Side-chain substitutions in a nanobody modelled against ENY2

The target was the transcription and mRNA export factor ENY2 from Macrostomum lignano, with the sequence: MSSSDRNIDRKCDEVRSKIEAKLQASGEQDRIRRHIRAALNSSGWMDEVKSQCRDLIRAKGVEYCTVEEIVEAVLPQARERVPKELKQEVLDLLWKFVDTHDIGLGDDC

The starting binder was a nanobody (VHH), with the sequence: QVQLVESGGGLVQPGGSLRLSCAASGISLFALPPGWYRQAPGKQRELVARSLGGGSPKYADSVKGRFTISRDNDKSTVYLQMNSLKPEDTAVYYCNIFYFEVLTFSFDFSWGQGTQVTVSS

Computed backbone of the complex, before any changes:
Amino acid sequence: MSSSDRNIDRKCDEVRSKIEAKLQASGEQDRIRRHIRAALNSSGWMDEVKSQCRDLIRAKGVEYCTVEEIVEAVLPQARERVPKELKQEVLDLLWKFVDTHDIGLGDDC
Amino acid sequence: QVQLVESGGGLVQPGGSLRLSCAASGISLFALPPGWYRQAPGKQRELVARSLGGGSPKYADSVKGRFTISRDNDKSTVYLQMNSLKPEDTAVYYCNIFYFEVLTFSFDFSWGQGTQVTVSS
């Protein structure tokens, strides 16, 4: 990776930090987090994730499982099971936020 | 895991056109405006075009009026239409996606592997 690539990565990190700070300061971060949590709970997502965790522990034995190993094994499927409608809904909210607050992403990243 | 696949590059004569595509997998959609960058031999990687939410896309001065960025959210694909190509447009073109992960509530970046565009008579 060239020095030019590291400069671009730093600029992208600055844009990420700016968005996160504005989301937090506006209260929109908390609002979106609550929406995600409610939607995942109502979709049955948590129950499916718990079932996958139990199956993994049963297969490997509790004495051979660490939290990190369970997360690594379960996380890809947990991501796949997030409802597509929820992903789209959250993306629409974030896009509107970025647009409304004129964050200026084009120059920085 | 996010994966990006660029396509559409190749060899073209000056004045010709190419359409680059960047298809994303492993995520549902782009969180923030995607962009195209390019790197010519011996030069730094530079922004070519970036889609903006409600505003006009941003373009490098050297490509304004000739290149057009667009996207299709249903296909998770970003496009770069390149018209009136010049030898100085010769470079490896990279797409960049600034995406959002719902479960961790976090933003991150991903780059494609690049597609070669060569403009020569």
């Amino acid at each position: 990776m060239s020095s030019s690539d590291r400069n671009i990565d730093r600029k992208c990190d600055e844009v990420r930090s700016k968005i996160e700070a504005k989301l937090q300061a506006s209260g929109e971060q908390d609002r979106i987090r609550r929406h995600i949590r409610a939607a995942l709970n109502s979709s049955g997502w948590m129950d499916e994730v718990k079932s996958q965790c139990r199956d993994l522990i049963r297969a490997k034995g509790v004495e051979y499982c660490t939290v990190e190993e369970i997360v690594e094994a379960v996380l890809p499927q947990a991501r796949e099971r997030v409802p597509k409608e929820l992903k789209q809904e959250v993306l629409d909210l974030l896009w509107k936020f970025v647009d409304t607050h004129d964050i200026g992403l084009g120059d920085d990243c | 895991q996010v994966q990006l696949v660029e396509s559409g590059g190749g060899l073209v004569q000056p004045g010709g056109s190419l359409r680059l595509s960047c298809a994303a997998s492993g995520i549902s959609l782009f969180a923030l405006p995607p962009g195209w960058y390019r790197q010519a031999p011996g030069k730094q990687r530079e922004l070519v075009a970036r889609s903006l939410g409600g505003g006009s896309p941003k373009y490098a001065d050297s490509v304004k009026g000739r290149f057009t960025i667009s996207r299709d959210n249903d296909k998770s694909t970003v496009y770069l239409q390149m018209n009136s190509l010049k030898p100085e447009d010769t470079a490896v073109y990279y797409c960049n996606i600034f995406y959002f992960e719902v479960l961790t509530f976090s933003f991150d970046f991903s780059w494609g592997q690049g597609t070669q565009v060569t403009v020569s008579s």

The site lay across several target helices and the C-terminal tail. The binder's CDR3 loop met hydrophobic target residues, including I19, I36, W45 and L94, and formed salt bridges with the target's R16 and R79. CDR1 lay near the target's L91 and W95, while CDR2 and the framework met the tail and the N-terminal helix. Residues are numbered sequentially along each chain, without an antibody numbering scheme.

Every structure and binding outcome here was computed, and none was measured. Each trial made one or more substitutions in the binder and was compared with the baseline, the best design up to that point.

Trial 1 combined F100Y, F105L and F107L in CDR3, and the variant was predicted to match the baseline as a binder. Y100 stayed against the target's V90 and L94 and added a hydrogen bond to Q29. The two leucines covered less than the rings had, giving up the target's I32, I36, L23 and L94, but made backbone hydrogen bonds to Q29 and E20. Polar gains may have offset hydrophobic losses. The baseline was unchanged.

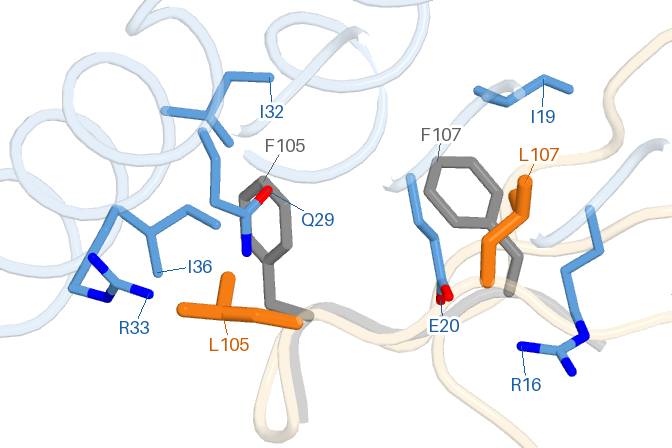
F107L and F105L near the target's R16, I19, E20, Q29, I32, R33 and I36, with old side chains gray, new ones orange and target residues blue. Dashes in these pictures mark polar contacts in a single prediction; only those that persist from model to model count as bonds in the text.

Trial 2 made F100N alone, and computationally the variant bound comparably to the baseline. The small amide still reached the target's L94 but no longer V90. An aromatic ring therefore appeared dispensable here, although removing it brought no advantage, and F100 stayed.

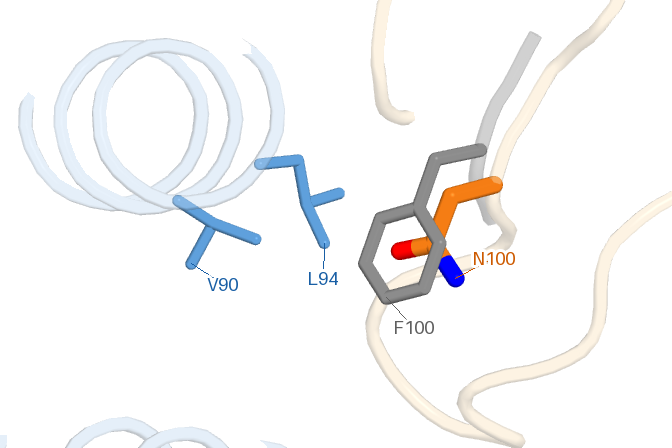
F100N beside the target's V90 and L94.

Trial 3 joined L32W in CDR1 with G53N and K58I in CDR2, which seemed to leave predicted affinity intact. W32 exchanged the target's I19, V98 and L105 for W95, against which N53 also settled. I58 could not keep the lysine's salt bridge to the target's D107. That bridge was evidently not essential in this combination, which was not adopted.

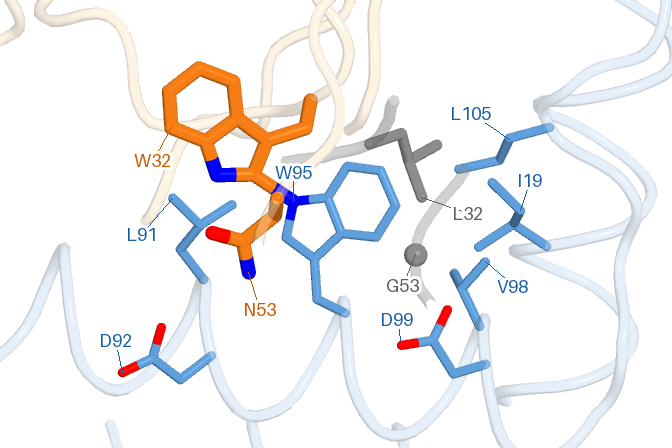
L32W and G53N near the target's I19, W95, V98 and L105.

Trial 4 introduced S28E in CDR1, and the model placed it level with the baseline. Glutamate could in principle pair with the target's K87, but like serine it only grazed that residue. Nearby opposite charges did not amount to a salt bridge, and S28 was retained.

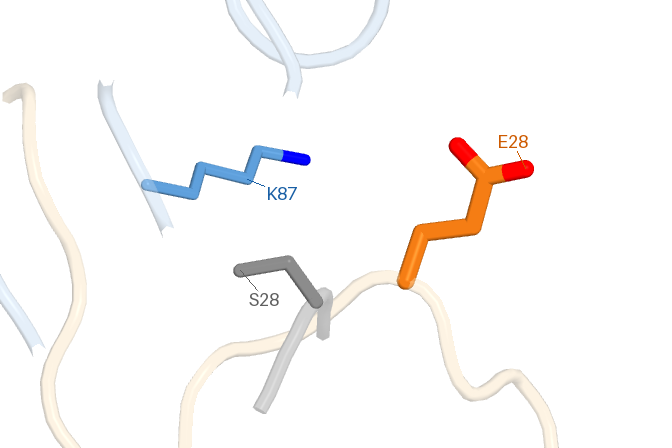
S28E and the target's K87.

Trial 5 tested V102L in CDR3, and computed binding was similar to the baseline's. The longer side chain kept the target's I36 and extended to V82, L86 and V90. This hydrophobic patch had room for leucine, but the wider contact brought no clear gain, so valine remained.

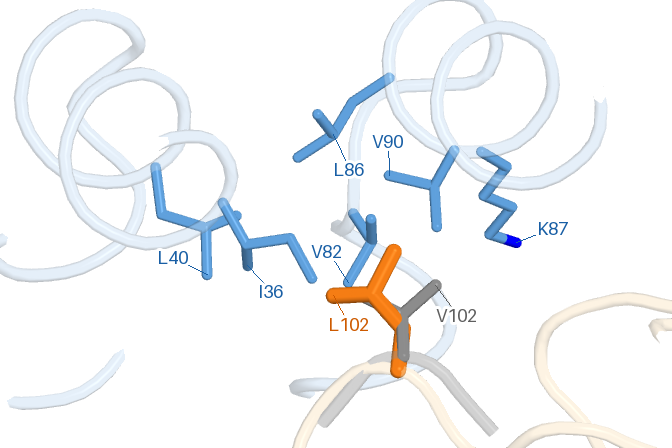
V102L among the target's I36, V82, L86 and V90.

Trial 6 brought together F30Y, R50Y and F109L, one in each CDR, and they appeared to diminish predicted affinity. Y30 reached the target's Q88, but Y50 lost the arginine's hold on the tail, including a hydrogen bond to the backbone of C109. The binder's L109 kept the target's C12 but not D13, and the salt bridge from binder D108 to target R16 disappeared. Any of these losses could have contributed, and the set was discarded.

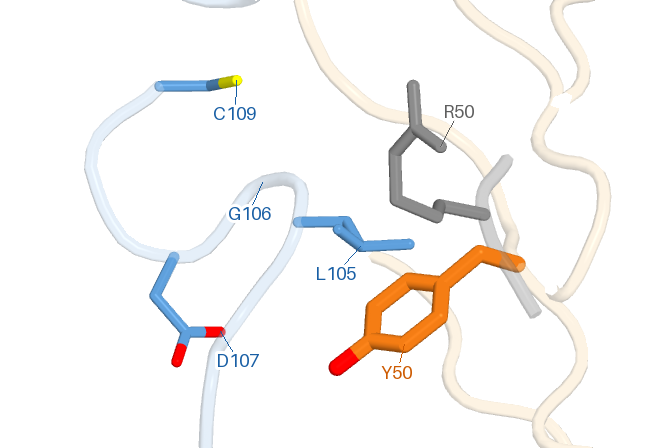
R50Y beside the target's L105, G106, D107 and C109.

Trial 7 removed a CDR3 side chain with F105G, and the variant was expected to equal the baseline. The ring had rested on the target's Q29, I32, R33 and I36, whereas glycine offered only a backbone hydrogen bond to R33. The binder's F100 took up contact with I32 and I36, which may have compensated. The baseline stood.

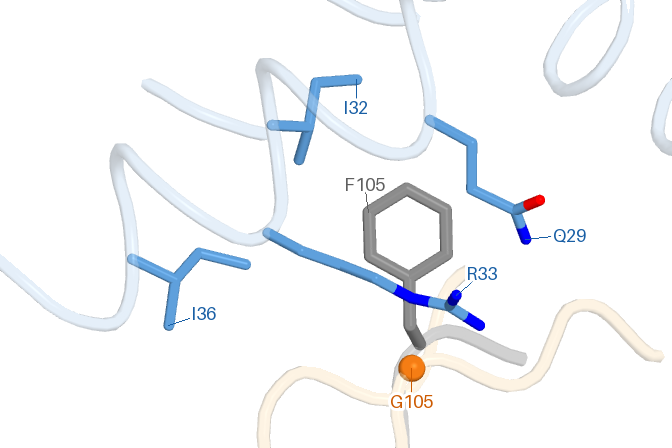
F105G with the target's Q29, I32, R33 and I36.

Trial 8 placed G54T in CDR2, and in the calculation it bound about as well as the baseline. Glycine had made no lasting contact, while threonine hydrogen-bonded to the target's D99 through both backbone and side chain. Such exposed bonds compete with water, which perhaps limited their value. G54 was kept.

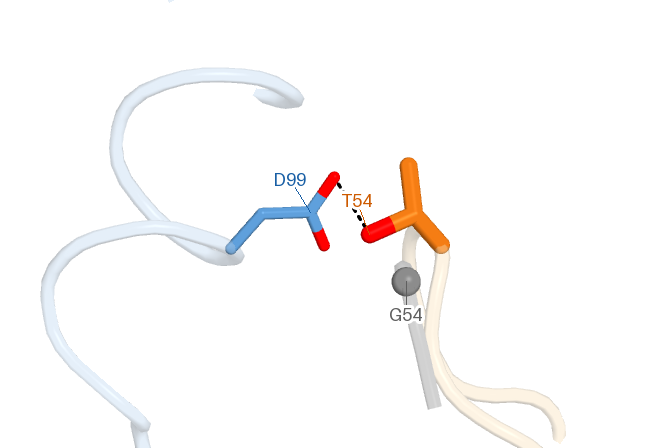
G54T next to the target's D99.

Trial 9 made L103Y in CDR3, which appeared to lower predicted affinity. Leucine had nestled among the target's W45, A78, R79 and V82, but tyrosine retained only W45. The pocket probably could not seat a long, rigid ring with a polar tip. Because the substitution was made alone, the loss could be assigned to it, and L103 stayed.

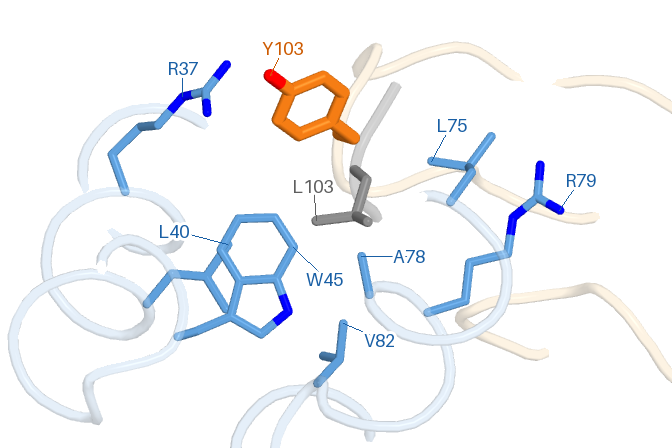
L103Y among the target's W45, A78, R79 and V82.

Trial 10 tested F107G, and the variant was predicted to keep pace with the baseline. The ring had spanned the target's R16, I19, E20, L23 and L94, while glycine merely brushed R16. Small gains elsewhere did not readily explain this tolerance, but a broad contact was clearly not always a necessary one. The baseline did not change.

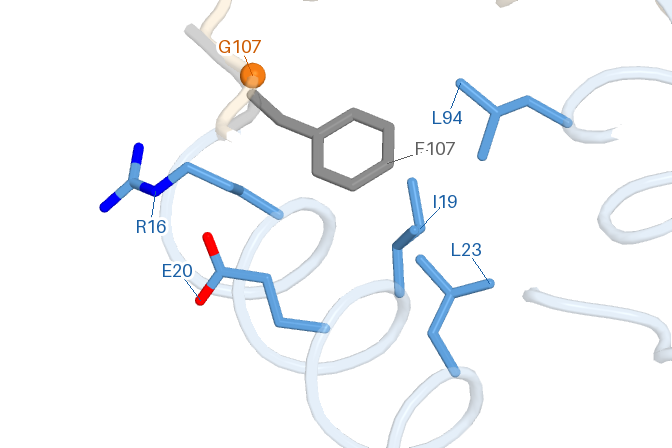
F107G near the target's R16, I19, E20, L23 and L94.

Trial 11 introduced F109Y in CDR3, and computationally the variant bound more favorably than the baseline. The ring still lay against the target's C12 and D13, and the tyrosine added hydrogen bonds to D13 and the backbone of D9. Its hydroxyl probably suited this acidic stretch of helix by adding polar bonds without sacrificing the ring's fit. This design became the baseline.

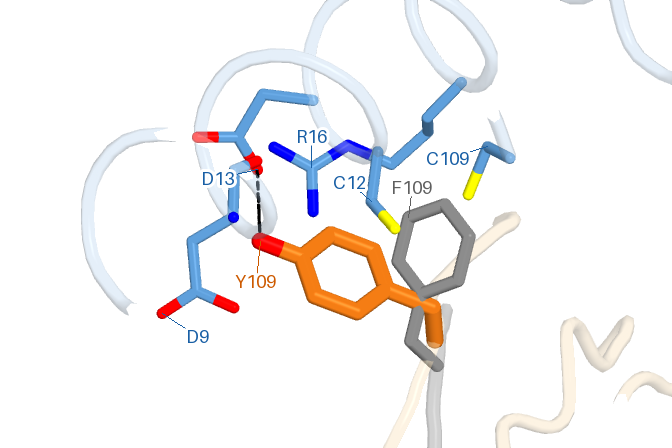
F109Y beside the target's D9, C12 and D13.

Trial 12 combined L32Y, F105Q and Y109K, which seemed to weaken modelled binding. Y32 lost the target's I19, and Q105 hydrogen-bonded to R33 but left Q29, I32 and I36. K109 traded the tyrosine's hydrogen bonds for salt bridges with the target's D9 and D13, while the binder's D108 lost its bridge to R16. Matching the helix's charge was not enough in this combination, and the baseline was retained.

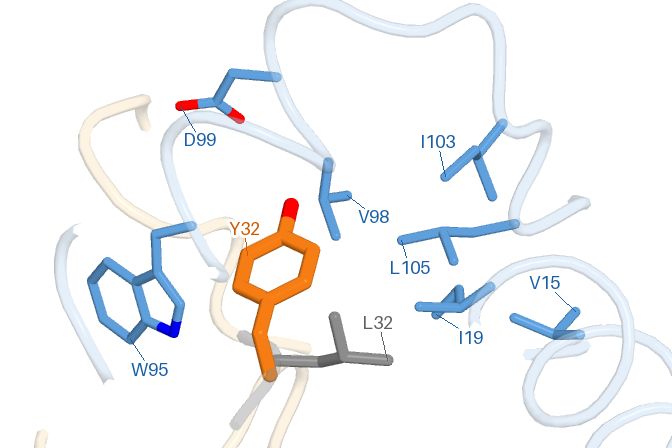
L32Y near the target's I19, W95, V98 and L105.

Trial 13 made F98W in CDR3, and the variant was predicted to outperform the baseline. Both rings touched the same target residues, C12, V15, R16 and C109, so the contacts alone did not explain the gain. The larger indole may have filled the space between helix and tail more completely. W98 joined Y109 in the new baseline.

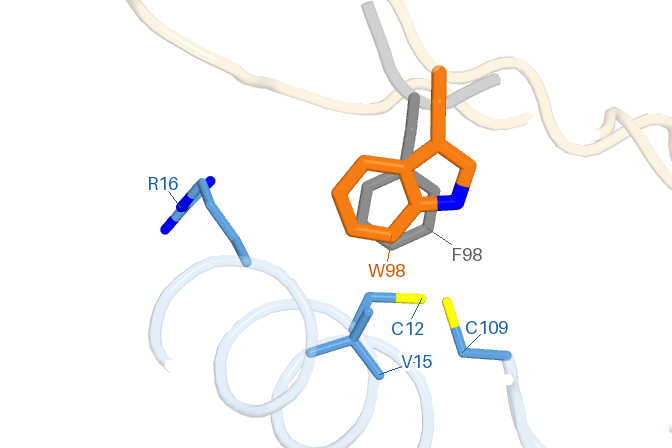
F98W among the target's C12, V15, R16 and C109.

Trial 14 joined G53H, L103M and Y109N, and computed binding compared unfavorably with the baseline's. H53 leaned on the target's W95, and M103 kept all of the leucine's partners while adding L75. N109, however, touched only the target's C12 and lost the hydrogen bonds to D9 and D13. That was the most visible loss, though it was not tested separately. None of the three was kept.

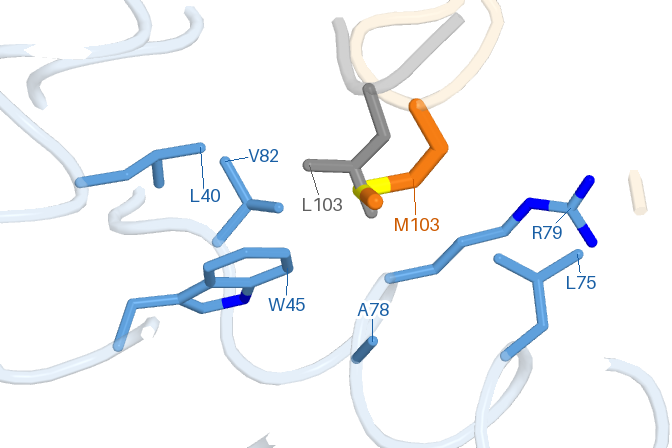
L103M among the target's W45, L75, A78, R79 and V82.

Trial 15 tested S28D, R50Y and Y109V, which appeared to reduce predicted affinity. D28 only skimmed the target's K84 and K87. Y50 did engage the tail this time, hydrogen-bonding to the backbone of L105, but lacked the arginine's bonds to G106 and C109. The binder's V109 reached only the target's C12. As in trial 6, positions 50 and 109 changed together, so their effects could not be separated. The baseline held.

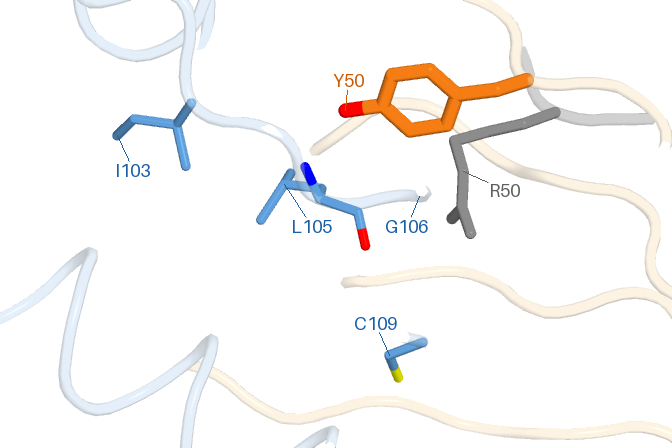
R50Y with the target's I103, L105, G106 and C109.

Trial 16 combined W98F, F100E and L103I in CDR3, leaving the baseline by far the better predicted binder. F98 kept the same neighbors but reversed the gain of trial 13, and I103 still occupied its pocket. E100 withdrew from the target's V90 and L91 and scarcely reached L94. Since neutral asparagine had been tolerated there, the cost of a charge beside a hydrophobic surface was a plausible, though unisolated, contributor. The variant was dropped.

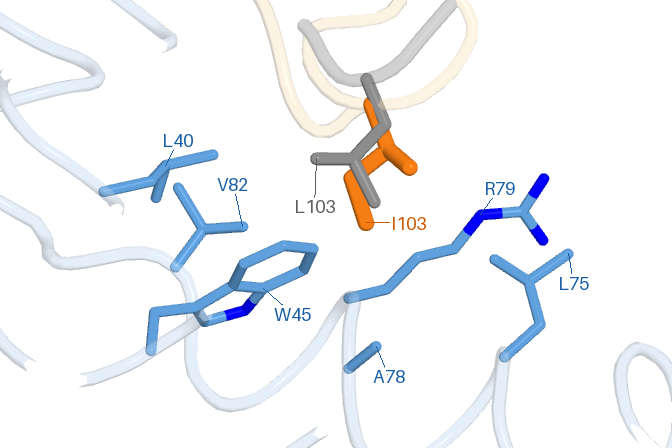
L103I among the target's W45, L75, A78, R79 and V82.

Trial 17 brought together A31G in CDR1 with S106R and F107L in CDR3, and computationally the variant bound better than the baseline. G31 preserved a backbone hydrogen bond to the target's W95, and R106, like the serine, had no stable partner. L107 kept the target's R16 and I19 and exchanged L23 and L94 for W95. Elsewhere, the binder's F30, L32 and Q44 gained contacts with the target's Q88, L91 and N7, respectively. A subtle reseating may have helped, but no single substitution could be credited. All three were carried forward.

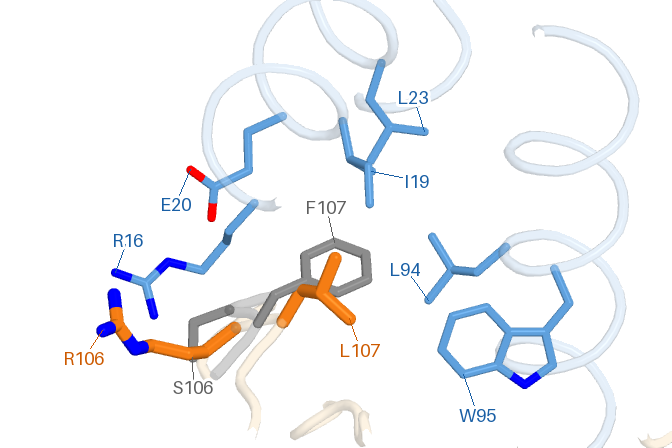
F107L and S106R near the target's R16, I19, L23, L94 and W95.

This was the best design overall. It carried A31G, F98W, S106R, F107L and F109Y, had a confidently modelled interface, and was predicted to bind far better than the starting nanobody. Its sequence was: QVQLVESGGGLVQPGGSLRLSCAASGISLFGLPPGWYRQAPGKQRELVARSLGGGSPKYADSVKGRFTISRDNDKSTVYLQMNSLKPEDTAVYYCNIWYFEVLTFRLDYSWGQGTQVTVSS

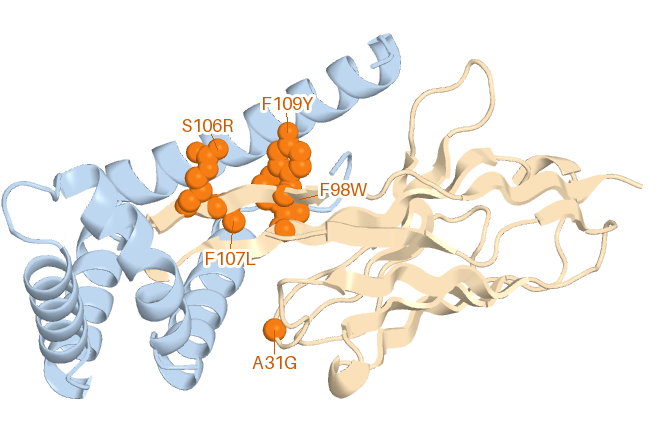
The final complex, with the target pale blue, the binder pale orange and side chains that differ from the start shown as orange spheres.

Taken together, the predictions favored a CDR3 with tryptophan at 98, against the target's C12, V15 and R16, and tyrosine at 109, hydrogen-bonded to D9 and D13. They also favored leucine at 103, in the pocket formed by the target's W45, A78, R79 and V82. Around these positions, the best design kept R50 on the target's tail and salt bridges from binder R45, K58, E101 and D108 to target D5, D107, R79 and R16, respectively, although none was tested alone. Binder positions 105 and 107 tolerated even glycine, and added contacts at 54 and 102 earned no clear gain.

The clearest substitution to avoid was tyrosine at 103. On the weaker evidence of combined substitutions, the predictions also disfavored a non-aromatic residue at 109, tyrosine in place of R50, and a negative charge at 100, where the target's V90 and L94 were compatible with neutral side chains.